Interviewer: The target is a GGDEF domain-containing protein from a Gammaproteobacteria bacterium: MIRPAVARNRIGPLLDQLIIQLNGEGSATQAAWFRRIRRSLDSAHDDFEVLIPIQALSTTQAVGFCFSEDADVLINRILEKAAELAAEFEFDQSSERLKH

The starting nanobody, numbered sequentially along its chain, is: DVQLVESGGGLVQAGGSLRLSCAASGFTGNTRSVYWGRQAPGKGREWVSGINVRQGFIAYASSVKGRFTISRDNAKNTLYLQMNNLKPEDTALYYCVKRTDLDDDDDDDDNYIDYWGQGTQVTVSS

The predicted pose of the binder on its target:
């Protein structure tokens, strides 16, 4: 039920690593975008607030940024974990229809 | 003093559109997030769409993504939900929720309170 801590543990370190990688490459605009997502993830208190940064991540490829091969590896790992968390949210929402 | 009032519900045929509004009054600062939820007859509450106010990100439940659009007018302190291509399964009482920080701000993520509107009924006939 407490998904914010799980999401932070699964995605947080990878986001930190990606931000460091992007800053090292001089991709400050891309780094800032992921830093906004990192902040949203850190301030999330429940399932729906966690879903917000998770869905922001899913738009990464549509935003039009170009990424290095090293950054793409991290991004792909992050997106895989984000998809797993989104699926868990949909399951939990079905359970909430029973008024918990 | 603090009030959330939804409007814009009604009866509509499948495939139709509605625009819901949630007017907030009596609030001062410190909004974390705002969202729409819904509750169908005899069922639990379902989260529909929300906005993270500080970071500006928006999310949707998969059941409404691509059909519903959430937006906010800061000047009017009003939250909107544009609902297109409505389906009978969208029939529910729709309500808005505003999550506010208690006291001090972002140092205490557990120190918040949710304010709930009364809801507005949306009925989609087949």
């Amino acid at each position: 039920m407490i998904r914010p801590a799980v999401a932070r543990n699964r995605i947080g370190p990878l986001l930190d690593q990606l931000i460091i990688q992007l800053n090292g490459e001089g991709s400050a605009t891309q780094a800032a975008w992921f830093r906004r997502i990192r902040r949203s993830l850190d301030s999330a208190h429940d399932d729906f607030e966690v879903l917000i940064p998770i869905q922001a991540l899913s738009t990464t490829q549509a935003v039009g940024f170009c990424f290095s091969e090293d950054a793409d590896v991290l991004i792909n790992r992050i997106l895989e974990k984000a998809a797993e968390l989104a699926a868990e949210f949909e399951f939990d929402q079905s359970s909430e229809r029973l008024k918990h | 003093d603090v009030q959330l009032v939804e409007s814009g519900g009604g009866l509509v045929q499948a495939g139709g559109s509605l625009r819901l509004s949630c007017a907030a009054s009596g609030f001062t600062g410190n909004t974390r997030s705002v969202y729409w939820g819904r509750q169908a007859p005899g069922k639990g509450r379902e989260w529909v769409s929300g906005i993270n106010v500080r970071q500006g990100f928006i999310a949707y439940a998969s059941s409404v993504k691509g059909r519903f659009t959430i937006s906010r007018d800061n000047a009017k302190n009003t939250l909107y939900l544009q609902m297109n291509n409505l389906k009978p399964e969208d029939t529910a009482l729709y309500y808005c929720v505003k999550r506010t920080d208690l006291d001090d701000d972002d140092d205490d993520d557990d120190n918040y309170i949710d304010y709930w509107g009364q809801g507005t009924q949306v009925t989609v006939s087949s």

Designer: Every structure and outcome here comes from comparing computed predictions, not from measurement.

Interviewer: What happens with S33->A/N52->R/Y112->P?

Designer: It scores below the starting design, our template. The template's S33 and N52 hydrogen-bond to target E49 and S40, and its Y112 rests against target H45. The variant has no reliable predicted placement, and the mutations' effects cannot be separated.

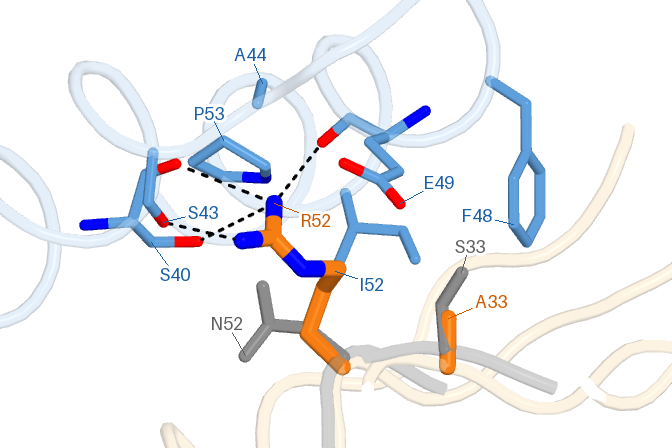
N52->R and S33->A near target S40, E49 and I52, with old side chains gray, new ones orange and target residues blue. Here and below, any dashes link polar atoms that lie close in one sampled model; a bond that most other predictions lack is treated as absent in the text.

Interviewer: And N52->Y/R99->T/D109->S?

Designer: This also scores below the template, with an uncertain binding position. Threonine cannot reproduce the salt bridges from R99, in CDR3, to target D46 and E49. That may matter, though the binder's contacts with target S40 and H45 are at stake too.

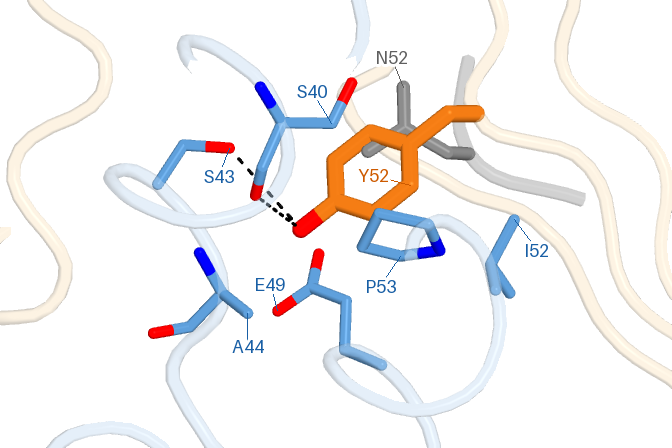
N52->Y near target S40, S43 and I52.

Interviewer: What about N52->D alone?

Designer: It scores far above the template and replaces it. In CDR2, aspartate keeps asparagine's hydrogen bond to target S40 and its packing against target I52, while binder F57 gains contact with target W33. A carboxylate of similar size may accept the serine's hydrogen bond more strongly.

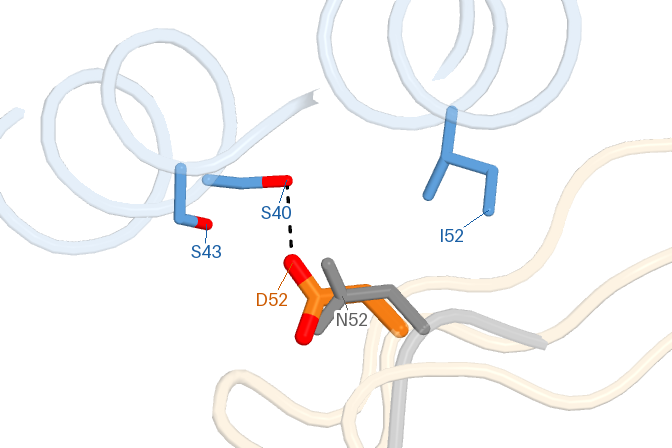
N52->D beside target S40, S43 and I52.

Interviewer: How does Y35->I/I51->P/A59->V fare?

Designer: Far below the template, and it cannot be placed with confidence. Binder Y35 originally packs against target F48, and A59 against target I52 and Q55. Proline could distort the strand, or valine crowd the interface, but neither is tested alone.

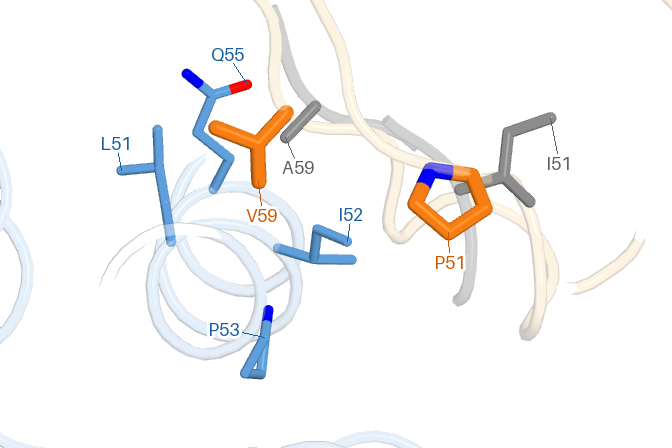
A59->V and I51->P near target L51, I52 and Q55, overlaid on the template's pose.

Interviewer: Next is Y35->K/F57->Y/I58->V.

Designer: That scores above the template, and all three mutations carry forward. K35, in CDR1, preserves the packing on target F48 and adds a salt bridge to target D46. Y57 retains phenylalanine's contacts with target R36, I37, S40 and A56, though not W33, and V58 stays peripheral. Binder A59 gains target F48, while binder W47 loses target L51 and F89. The salt bridge is a plausible contributor, but the gain belongs to the set.

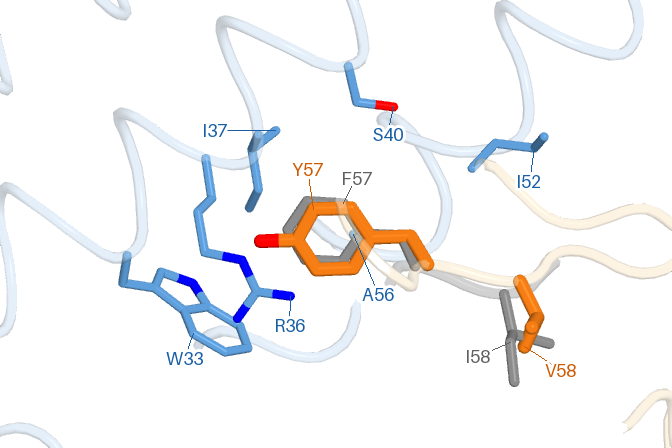
F57->Y and I58->V near target W33, R36, I37 and A56.

Interviewer: What does I51->V do?

Designer: It scores level with the template, which stays. Either side chain only grazes target I52, so losing a methyl group seems to cost little.

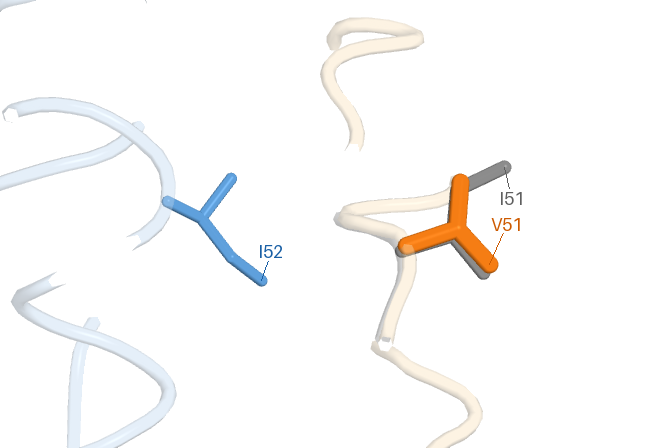
I51->V beside target I52.

Interviewer: And I51->Y?

Designer: Tyrosine scores far below the template. It brushes target I52 just as isoleucine does, so the contacts don't explain the drop. Perhaps the ring fits poorly within the nanobody itself.

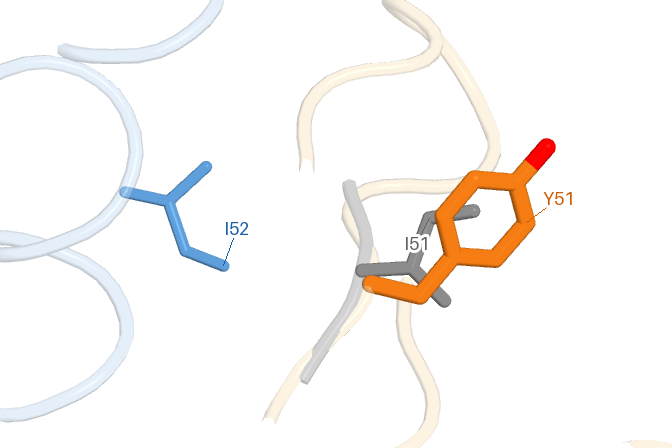
I51->Y beside target I52.

Interviewer: What comes of G56->E?

Designer: The score falls far below the template's, with no dependable docking. G56 makes only slight contact with target R36. Glutamate might seem a natural partner for that arginine, but CDR2 may need glycine's backbone freedom here.

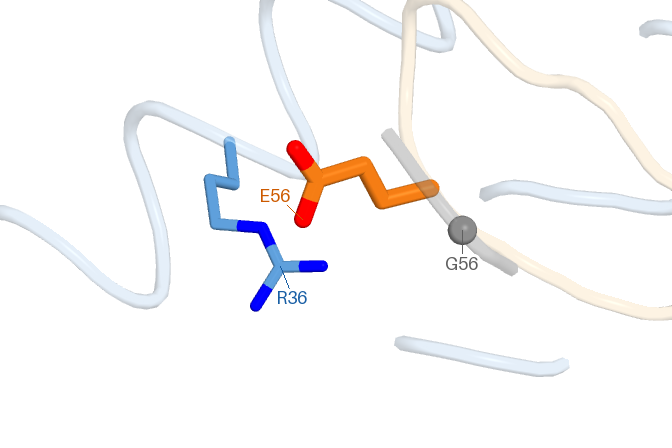
G56->E near target R36, overlaid on the template's pose.

Interviewer: How about G50->T?

Designer: It too scores far below the template, and its placement is unresolved. G50 lies at the edge of contact with target F48 and I52, so having no side chain probably leaves room for them.

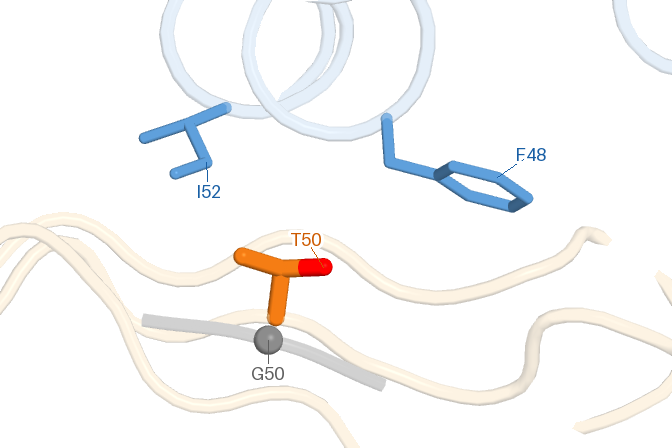
G50->T near target F48 and I52.

Interviewer: What is the result of Y57->V?

Designer: A score far below the template's, without a trustworthy pose. The tyrosine lies across target R36, I37, S40 and A56, as phenylalanine does earlier. Valine is presumably too short to cover that helical surface.

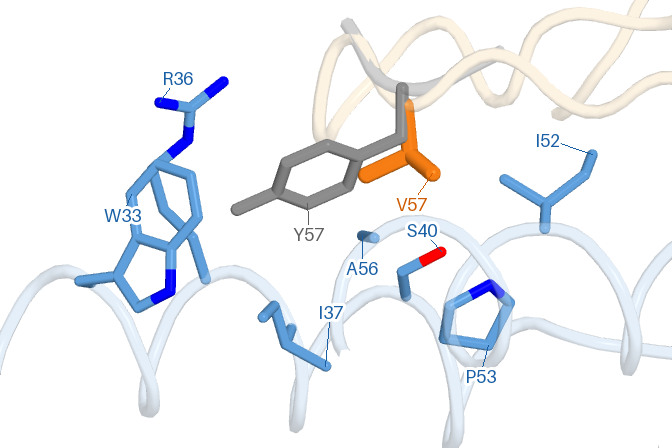
Y57->V near target R36, I37, S40 and A56, overlaid on the template's pose.

Interviewer: Take Q55->W/R99->S/D109->Q.

Designer: Together they score far below the template. W55 packs on target R36, R39 and S40 but lacks Q55's backbone hydrogen bond to R36. S99 gives up the salt bridges to target D46 and E49, and Q109 trades target H45 for a hydrogen bond to target R8. Binder D52 also loses target I52. New bonds from binder K35 to target E49 and binder R54 to target S43 apparently don't compensate, though no single mutation can be blamed.

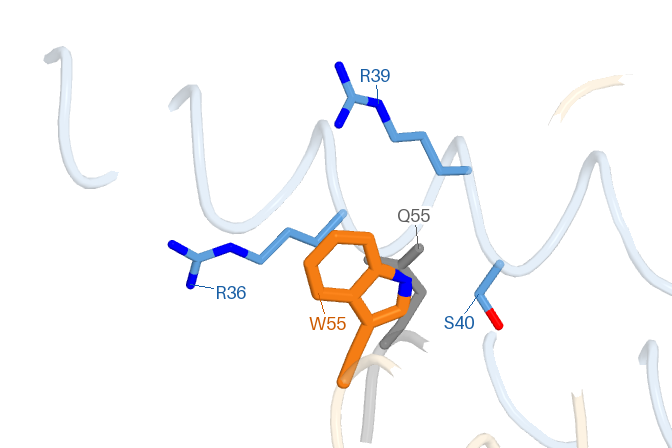
Q55->W beside target R36, R39 and S40.

Interviewer: Where does A59->P land?

Designer: Far below the template, with its position on the target in doubt. A59 nestles among target F48, L51, I52 and Q55. Proline adds bulk and removes a backbone hydrogen-bond donor, either of which could upset that close fit.

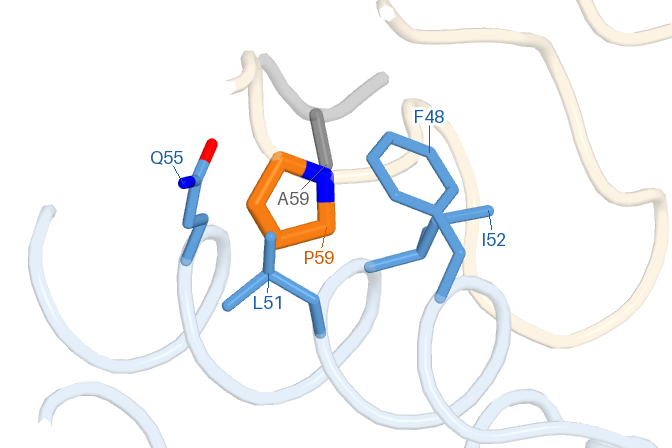
A59->P near target F48, L51, I52 and Q55, overlaid on the template's pose.

Interviewer: And K35->S?

Designer: Serine scores far below the template and yields no convincing complex. Lysine both pairs with target D46 and packs on target F48. Since tyrosine also supports that packing, the loss may reflect reach as well as charge.

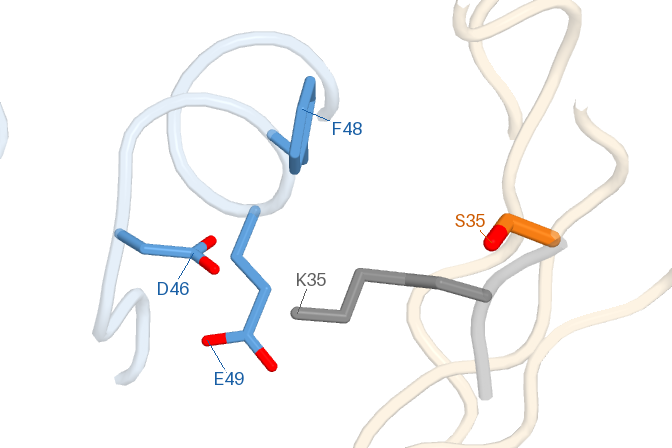
K35->S near target D46, F48 and E49.

Interviewer: What about G50->T/G56->T/D106->N?

Designer: The combination scores far below the template, again without a firm placement. It replaces the glycines near target F48, I52 and R36, while binder D106 has no stable target contact to lose. G50->T causes a large drop alone, so this says little about the others.

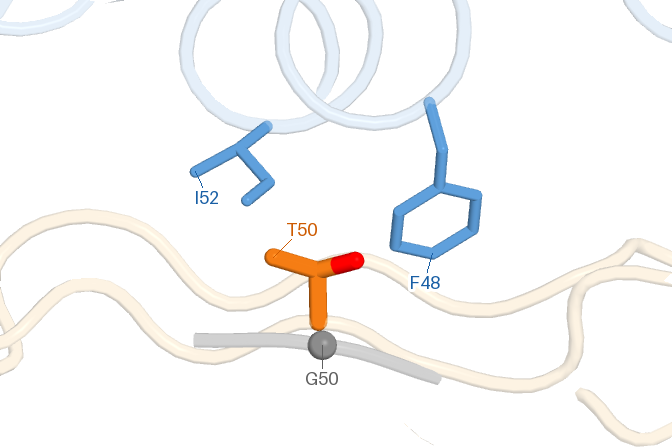
G50->T near target F48 and I52, overlaid on the template's pose.

Interviewer: How does V34->M/I51->V/N111->D compare?

Designer: It scores about even with the template and is not kept. Binder positions 34 and 111 make no consistent target contact before or after, and V51 still just skims target I52.

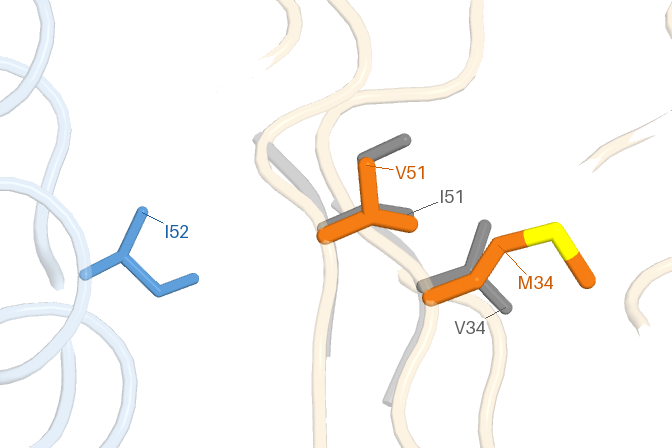
I51->V and V34->M, with target I52.

Interviewer: And I51->K/A59->R/D109->M?

Designer: That scores far below the template, with no assured binding position. Arginine could overfill A59's space beside target F48 and I52. However, the variant also puts a charge at binder position 51 and replaces D109, which packs on target H45, so the cause stays open.

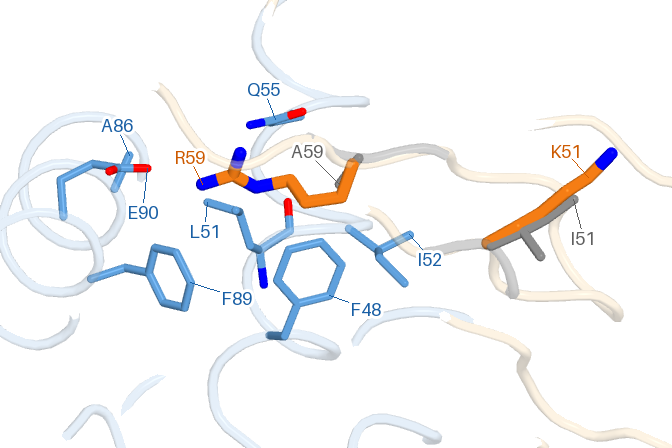
A59->R and I51->K near target F48, L51, I52 and Q55, overlaid on the template's pose.

Interviewer: What does D114->M give?

Designer: It scores above the template and is kept. Neither residue at this CDR3 position steadily touches the target, so the effect appears indirect. Binder K35 gains packing and a salt bridge with target E49. Binder R99 gains a hydrogen bond to the backbone of target S43, while losing its salt bridge to target D46 and its packing on E49. Removing a negative charge may free these basic side chains to rearrange.

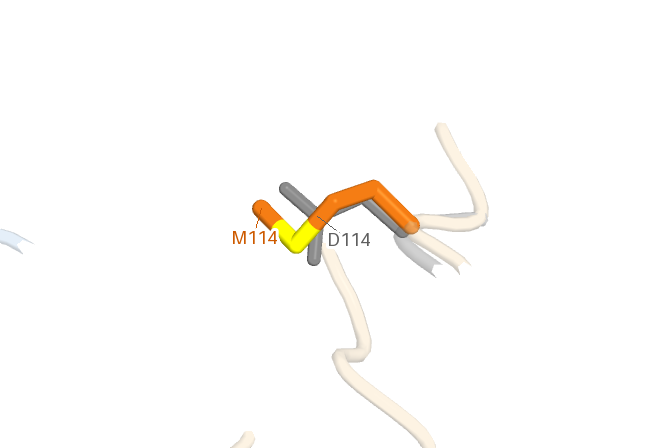
D114->M, with no target residue close enough to be drawn.

Interviewer: Which design is best overall?

Designer: The one carrying Y35->K/N52->D/F57->Y/I58->V/D114->M, which scores far above the start and has a confidently predicted interface: DVQLVESGGGLVQAGGSLRLSCAASGFTGNTRSVKWGRQAPGKGREWVSGIDVRQGYVAYASSVKGRFTISRDNAKNTLYLQMNNLKPEDTALYYCVKRTDLDDDDDDDDNYIMYWGQGTQVTVSS

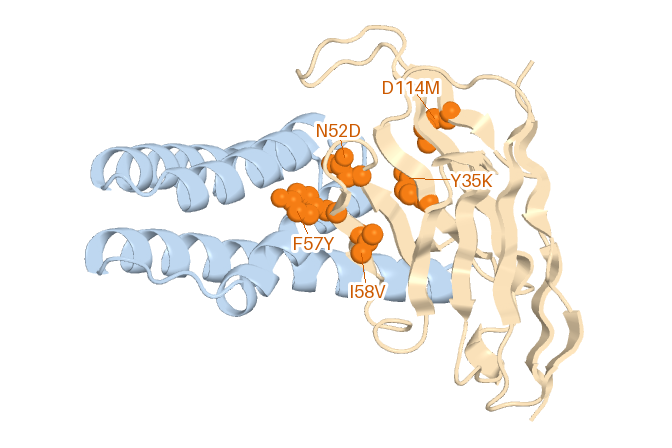
The final complex, with the target pale blue, the binder pale orange and side chains that differ from the start as orange spheres.

Interviewer: What does this target want from a binder?

Designer: The predictions favor a short hydrogen-bond acceptor, D52, facing target S40, and an aromatic ring at binder position 57 over target R36, I37 and A56. They favor long, positive side chains, K35 and R99, at the acidic patch of target D46 and E49, and methionine over aspartate at binder position 114. Around target F48 and I52, the binder's small G50 and A59 appear to allow a close approach.

The modelled interface also uses binder S33 on target E49, Y112 on target H45, and framework residues W47, E46 and S62 on target F48, R97 and E90 respectively, though none is tested alone.

The predictions argue against replacing the binder's G50 or G56, shrinking K35 or Y57, or introducing proline at 59 or tyrosine at 51, where isoleucine and valine both fit.